# Shaping a nanobody against a Fis-like protein

The target is a putative Fis-like DNA-binding protein from Xanthomonadales.

Target sequence: MSVAPSLDRSPEPTRSESTLRDAAVRVVRRYLQDLNGTECNDLYSLMLRQVERPVLEEALRHCAGNLTRTSELLGMNRATLRKKLDELGITH

Starting nanobody sequence: EVQLVESGGGVVQPGGSLRLSCVASRIDFGLAVMAWYRQTPGNQRDWLATIGYDLKTGYADSVKGRFTVSRDNAKNTVYLQMNSLRPEDTALYYCRDIIGDYWGQGTLVTVSS

In silico complex, binder last:
Amino acid sequence: MSVAPSLDRSPEPTRSESTLRDAAVRVVRRYLQDLNGTECNDLYSLMLRQVERPVLEEALRHCAGNLTRTSELLGMNRATLRKKLDELGITH
Amino acid sequence: EVQLVESGGGVVQPGGSLRLSCVASRIDFGLAVMAWYRQTPGNQRDWLATIGYDLKTGYADSVKGRFTVSRDNAKNTVYLQMNSLRPEDTALYYCRDIIGDYWGQGTLVTVSS
């Protein structure tokens, strides 16, 4: 009597090593699969903000909260940086 | 450590109402997409409702019109208002941060006469 084959496929290495690209693919794919009919018309902005926030926060931490140094590090003018921080609710 | 903590479950008679809460900590709640699921023994978790950071919502057909999802970003909290409860609504109810893929521990709802 044949038995259904085991799903004994070991996953590829499961350590959390991934590039930023790999993480973005994984998150976007899972999100789209789990929308379940919820309207989504802002996927681009939503996903970019997920990455943008930690980049801004880490840059600000590196610069000890100095907006001028942070804006120079990020390659954006200070007014633009302040607007982004305010929009994301990041204390500065 | 990310935590999602559900509360508000309990025992209620058919036709009754309950309001579930899920308080989130250590996540970027203002950008989170939050959802409610439920699970009965021996079954997969069933999606019920989703609320985006932009307040758009979606509902499973089985609960549309009876359940309402909402959020209060000042309190890092998402809610599920459950009306017209029926015995088949008896389940363990979970909240989830879909983008972060975090789950709470669940709160039990029992609907029985």
């Amino acid at each position: 009597m044949s038995v259904a084959p085991s799903l004994d496929r070991s996953p590829e290495p499961t350590r959390s090593e991934s590039t930023l690209r790999d993480a973005a693919v994984r998150v976007v794919r899972r999100y789209l699969q789990d929308l379940n009919g919820t309207e989504c018309n802002d996927l681009y902005s939503l996903m970019l903000r997920q990455v943008e926030r930690p980049v801004l926060e880490e840059a600000l931490r590196h610069c000890a909260g100095n907006l001028t140094r942070t804006s120079e590090l990020l390659g954006m003018n200070r007014a633009t940086l302040r607007k982004k921080l305010d929009e994301l609710g990041i204390t500065h | 450590e990310v935590q999602l903590v559900e509360s508000g479950g309990g025992v209620v008679q058919p036709g009754g109402s309950l309001r579930l809460s899920c308080v989130a900590s250590r996540i970027d709640f203002g950008l989170a997409v939050m959802a409610w699921y439920r699970q009965t023994p021996g079954n997969q978790r069933d999606w019920l409702a989703t609320i985006g950071y932009d307040l758009k919502t979606g509902y499973a057909d089985s609960v549309k019109g009876r359940f309402t999802v909402s959020r209060d970003n000042a309190k890092n909290t998402v809610y599920l208002q459950m009306n017209s409860l029926r015995p088949e609504d008896t389940a363990l109810y979970y909240c989830r941060d879909i983008i972060g893929d975090y789950w709470g521990q669940g709160t039990l709802v029992t609907v029985s006469s």

The site spans two helical stretches of the target and the loop between them. One stretch presents Arg30, Tyr31 and Asp34, the loop carries Thr38, Glu39 and Asp42, and the other stretch offers Leu46, Met47, Arg49, Gln50 and Arg53.

Each candidate makes a few replacements in the current lead, the best binder so far. Residues are numbered sequentially along each chain, not by an antibody scheme. Every structure and every effect on binding here comes from computation rather than experiment.

## The binding loops across the site

The first candidate changes Leu31 to Ile and Ile99 to Leu. In simulations, it binds far less favorably than the starting design. Originally, Leu31 in the binder's CDR1 loop rests against target Arg49, while Ile99 in CDR3 meets target Tyr31, Leu46 and Gln50. Both replacements only move a branch point, so shape may matter, but no reliable pose emerges to show where.

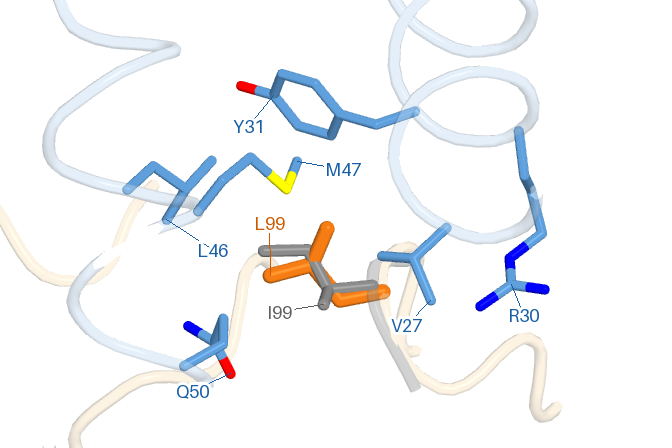
Ile99 to Leu, with the old side chain gray, the new one orange, and target residues including Tyr31, Leu46 and Gln50 blue. Each close-up shows one of several predicted models, with close polar atoms joined by dashes; a bond that most other predictions lack is treated as absent in the text.

Next come Tyr53 to His, Asp54 to Arg and Gly58 to Tyr, all in CDR2. The predicted effect is that binding gets neither stronger nor weaker. The binder shifts, and its Tyr58 reaches target Leu35, Cys40 and Asp42. However, contacts with target Asn36 and Thr38 disappear, and the new Arg54 sits near the target's similarly charged Arg49. Gains and losses seem to cancel, and the lead stays.

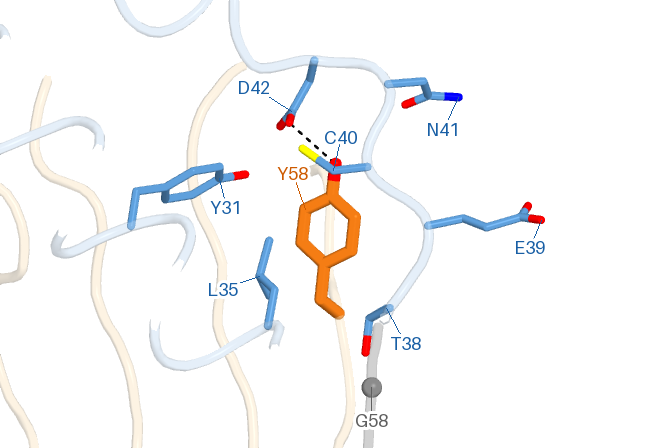
Gly58 to Tyr beside target Leu35, Cys40 and Asp42.

Here's my read on the prediction for Asp54 to Thr, Arg96 to Ile and Asp101 to Thr: probably a large loss in affinity. In the lead, Arg96 forms a salt bridge with target Asp34, and Asp101 lies against target Arg30. Isoleucine cannot keep that bridge, a plausible cost, although the candidate cannot be placed with confidence.

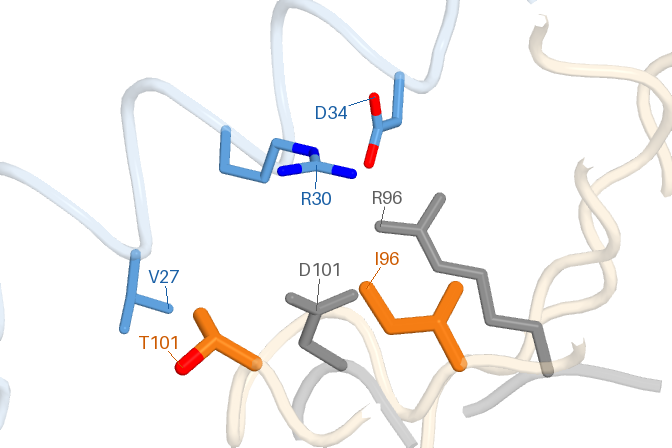
Arg96 to Ile and Asp101 to Thr near target Arg30 and Asp34.

With Asp28 to Tyr, Tyr53 to Glu and Arg96 to Lys, the simulated nanobody binds far less favorably than the current lead. There is no dependable structure, but the old contacts suggest two problems. The binder gives up Asp28's salt bridge to target Arg53, and it puts a negative charge where Tyr53 hydrogen-bonds to the target's acidic Asp42.

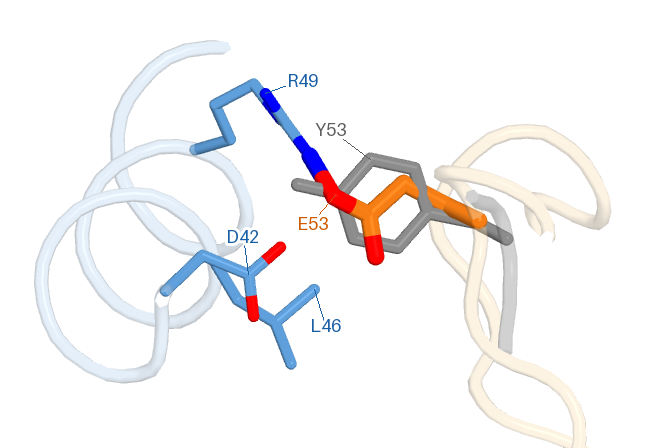
Tyr53 to Glu with target Asp42, Leu46 and Arg49.

The expected effect of Val33 to Thr and Gly52 to Lys is that binding gets stronger. Threonine keeps valine's contact with target Tyr31 and adds a hydrogen bond to it. Where glycine has no steady contact, lysine lies along target Thr38, hydrogen-bonds to the Glu39 backbone and forms a salt bridge with Asp42. A positive charge seems well suited to this acidic loop, though the two replacements cannot be credited separately.

Elsewhere, binder Ile98 gains contact with target Asp34 and binder Ile99 with target Met47, while binder Lys56 loses its hydrogen bond to target Asn41. This candidate becomes the current lead, carrying Thr33 and Lys52 forward.

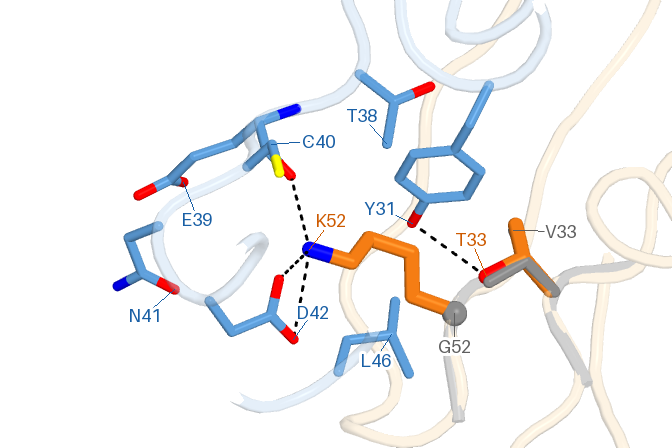
Gly52 to Lys and Val33 to Thr with target Tyr31, Thr38, Glu39 and Asp42.

## CDR1 and the target's arginines

My read on Asp28 to Glu with Leu31 to Ile: probably no real difference in predicted affinity. Ile31 touches target Arg49 just as leucine does. The longer Glu28 loses the salt bridge and only grazes target Arg49, Arg53 and Leu88, while binder Tyr53 slips off target Leu46. Neither replacement is adopted here.

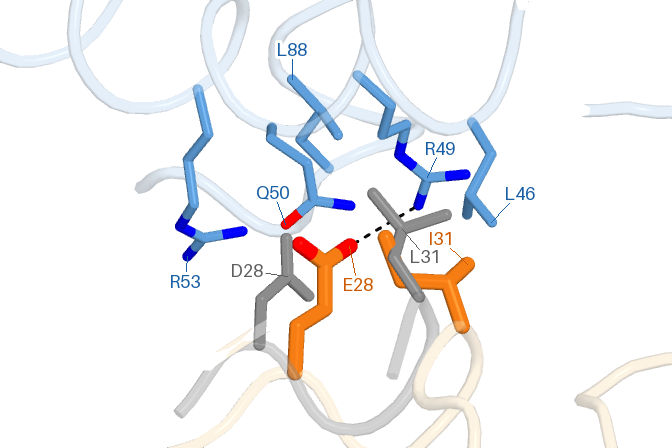
Leu31 to Ile and Asp28 to Glu near target Arg49 and Arg53.

Pairing Asp28 to Val with Leu31 to Ile gives a candidate that binds far less favorably than the lead in simulations. Val28 still touches target Arg53, and Ile31 still meets target Arg49. Only position 28 differs from the previous candidate, which suggests that a negative charge near these arginines matters even without a close salt bridge.

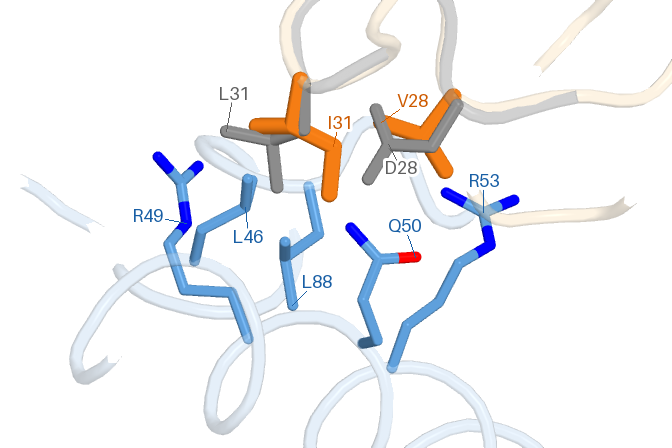
Leu31 to Ile and Asp28 to Val near target Arg49 and Arg53, with the old binder laid onto the new pose.

## CDR3 and its neighbors on the helices

The computed effect of Asp28 to Gln, Arg96 to Gln and Ile99 to Phe is that binding gets much weaker. The glutamines trade salt bridges for hydrogen bonds to target Arg53 and Asp34. Phe99 keeps isoleucine's partners and also reaches target Val27, while binder Lys52 loses its bond to the target's Glu39 backbone. The lost charge pairs may outweigh any added packing.

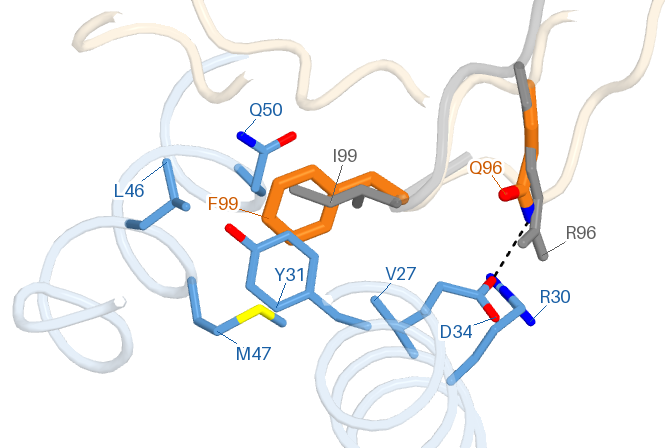
Ile99 to Phe and Arg96 to Gln with target Val27, Tyr31 and Asp34.

For Tyr53 to Phe and Asp101 to Met, I read the prediction as a probable large loss in affinity. Phenylalanine lacks the hydroxyl for bonding to target Asp42, and methionine puts a hydrophobic chain where aspartate meets target Arg30. The modelled complex is too uncertain to separate these explanations.

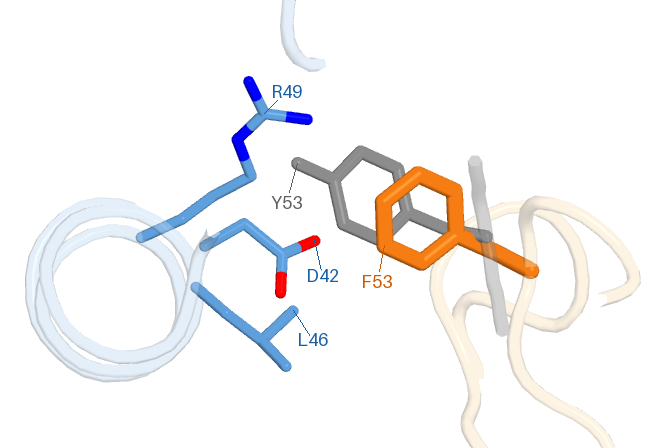
Tyr53 to Phe beside target Asp42 and Leu46.

In simulations, the candidate with Lys56 to Asp and Ile99 to Phe binds far less favorably than the current lead. Lys56 normally lies against target Glu39, so an aspartate there could be repelled. Phenylalanine may also be awkward between target Tyr31 and Met47, but no trustworthy pose confirms either idea.

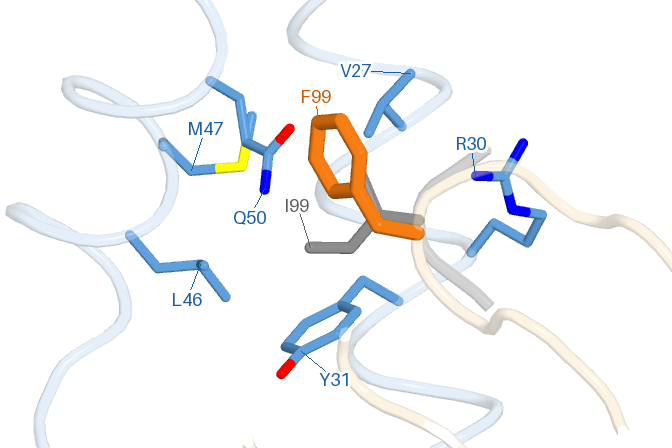
Ile99 to Phe among target Tyr31, Leu46, Met47 and Gln50.

Changing Gly58 to Asn, Ile98 to Thr and Asp101 to Glu is expected to make binding much weaker. In the lead, Ile98 presses against target Tyr31 and Asp34, Asp101 meets target Arg30, and Gly58 just brushes target Thr38. A smaller, polar threonine might cover the tyrosine ring poorly, though the new contacts remain unresolved.

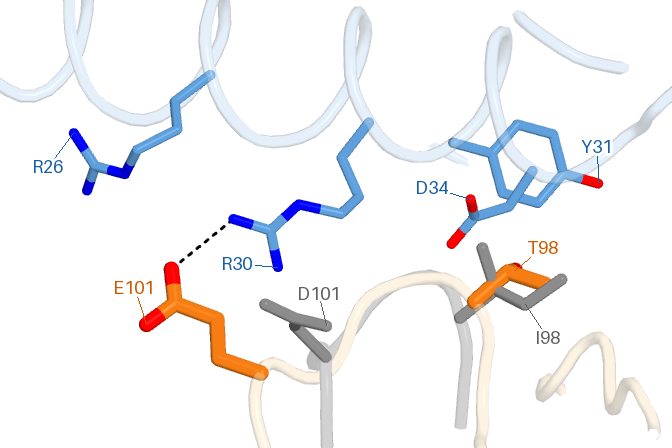
Ile98 to Thr and Asp101 to Glu near target Arg30, Tyr31 and Asp34.

My read on Tyr53 to Val and Ile99 to Arg: probably a steep drop in modelled affinity. Valine cannot keep tyrosine's hydrogen bond to target Asp42. Arginine brings a charge into the largely hydrophobic patch of target Tyr31, Leu46 and Met47, close to Arg30. That looks unfavorable, but the candidate finds no convincing placement.

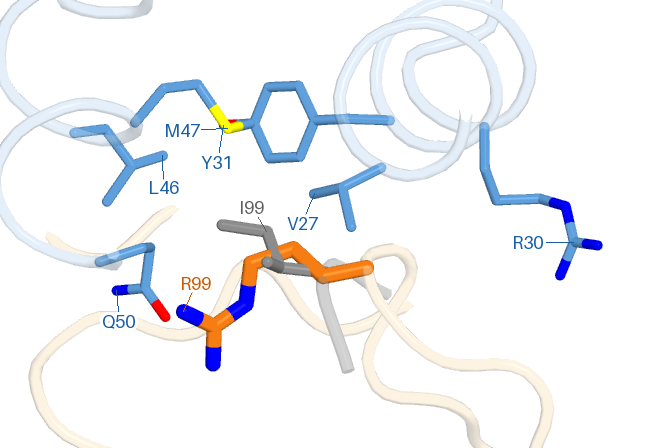
Ile99 to Arg with target Arg30, Tyr31, Leu46 and Met47.

With Thr33 to Ala and Ile99 to Val, the simulated complex is far less favorable than the lead's. Ala33 loses the hydrogen bond to target Tyr31 and hardly reaches that residue. Val99 keeps its backbone bond to target Arg30 but lets go of Leu46 and Met47. Trimming both side chains apparently costs more than new contacts repay, including a salt bridge from binder Lys56 to target Glu39.

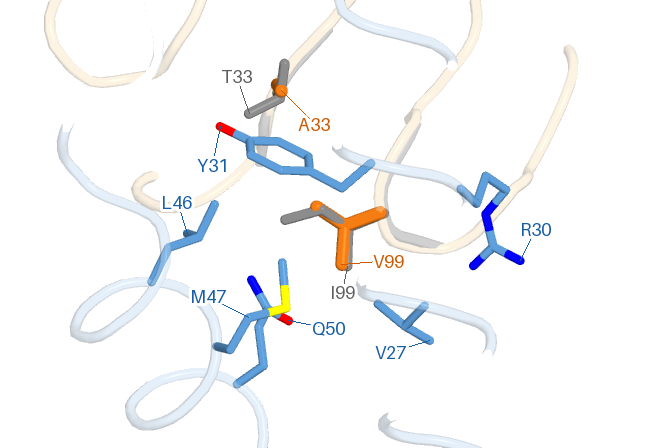
Ile99 to Val and Thr33 to Ala with target Tyr31, Leu46 and Met47.

## Around the target's Leu46 and Arg30

The predicted effect of Leu31 to Ile, Tyr53 to Ser and Asp101 to Asn is stronger binding. Ile31 now lies against target Gln50 as well as Arg49, and Asn101 keeps the contact with target Arg30. Ser53 gives up the hydrogen bond to target Asp42 and only skims Leu46, while binder Thr50 leaves target Thr38.

These contacts do not readily explain the gain, and no single replacement can claim it. All three pass into the new lead.

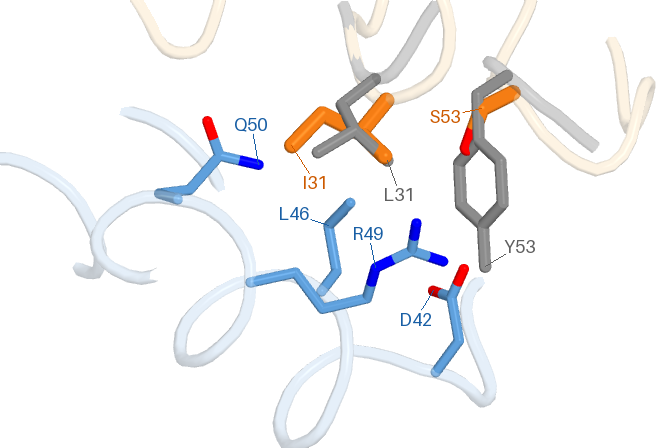
Leu31 to Ile and Tyr53 to Ser with target Asp42, Leu46, Arg49 and Gln50.

For Thr57 to Ser, Ile99 to Ala and Asn101 to Ala, my read is a probable large loss in computed affinity. Thr57 has little contact to lose at target Thr38. The alanines, however, remove most of the side chains that meet the target's hydrophobic patch and Arg30. That seems the likelier cause, although no firm pose is available.

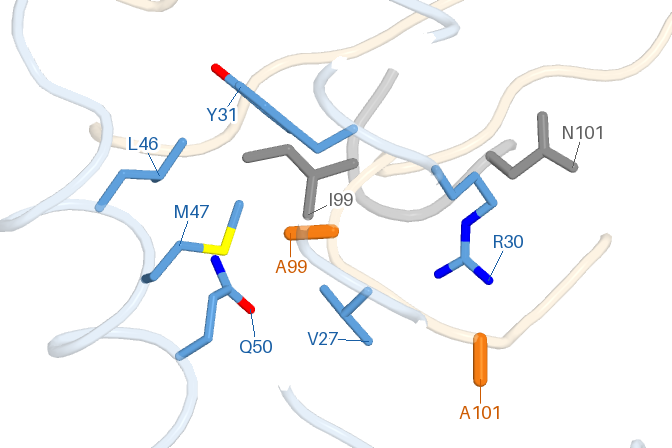
Ile99 to Ala and Asn101 to Ala near target Arg30, Tyr31 and Met47.

In simulations, the candidate with Ile31 to Asp, Gly58 to Leu and Asn101 to His binds far less favorably than the current lead. Yet Asp31 forms a salt bridge with target Arg49, Leu58 meets target Gly37 and Thr38, and His101 hydrogen-bonds to target Arg30. Binder position 31 does lose target Gln50, and binder Ile99 loses target Met47, but the contacts leave the size of the drop unexplained.

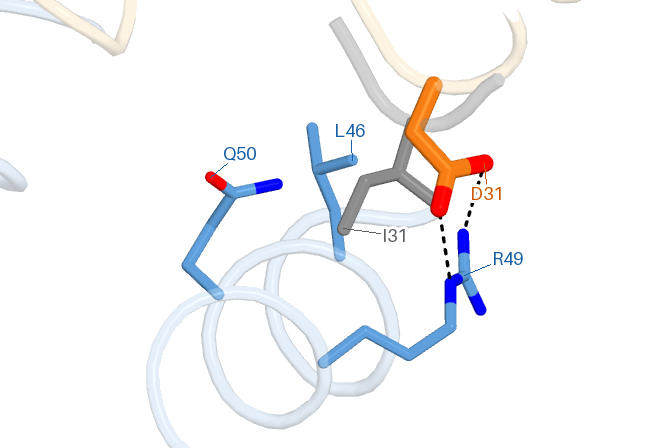
Ile31 to Asp beside target Leu46, Arg49 and Gln50.

The expected effect of Ile31 to Leu, Asp54 to Leu and Ile99 to Lys is that binding gets much weaker. Leu31 restores the starting residue, and Leu54 removes a negative charge near target Asp42. Lys99 is the natural suspect, since it puts a charge where isoleucine meets target Leu46 and Met47, though the candidate's placement is unreliable.

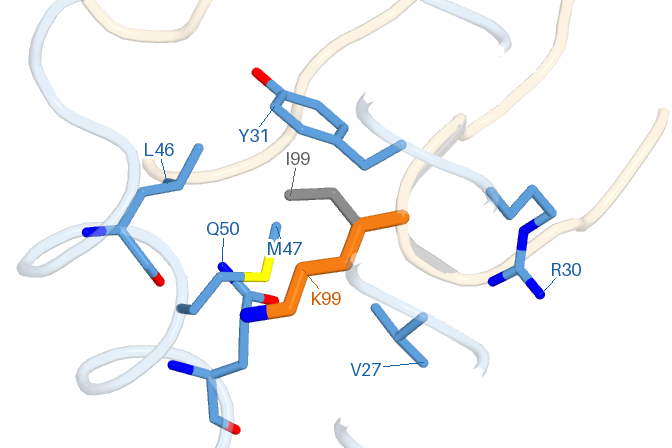
Ile99 to Lys near target Tyr31, Leu46 and Met47, with the variant laid onto the earlier design's pose.

## The whole interface

The best design combines Leu31 to Ile, Val33 to Thr, Gly52 to Lys, Tyr53 to Ser and Asp101 to Asn. It is predicted to bind far more favorably than the start, with moderate confidence in the modelled interface.

Final nanobody sequence: EVQLVESGGGVVQPGGSLRLSCVASRIDFGIATMAWYRQTPGNQRDWLATIKSDLKTGYADSVKGRFTVSRDNAKNTVYLQMNSLRPEDTALYYCRDIIGNYWGQGTLVTVSS

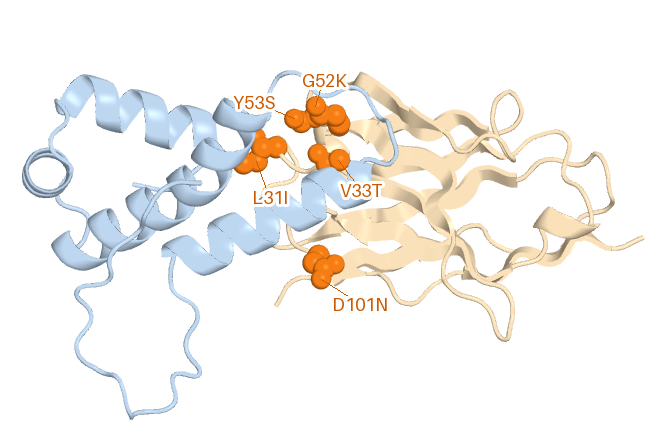
The final complex, with the target pale blue, the binder pale orange, and side chains that differ from the start as orange spheres.

The predictions favor a hydrophobic center, with binder Ile98 and Ile99 against target Tyr31 and their backbones bonded to target Arg30. Ile99 also reaches the target's Leu46, Met47 and Gln50. Every candidate that replaces it fares much worse, whether the newcomer is smaller, larger, differently branched or charged, although each carries other replacements too.

Around that center, they favor complementary charges: an acid at binder position 28 for target Arg53, binder Arg96 for target Asp34, and binder Lys52 for target Asp42, introduced together with Thr33 and its hydrogen bond to target Tyr31. The best combination also has a branched hydrophobic residue at binder position 31, a small polar one at 53 and a neutral amide at 101.

The predictions argue against neutralizing binder positions 28 or 96, adding acids that face the target's acidic loop, or trimming the side chains around target Tyr31. Extra contacts at the edges are no assurance of a gain, so the favored binder keeps its central packing and its charge pairs intact.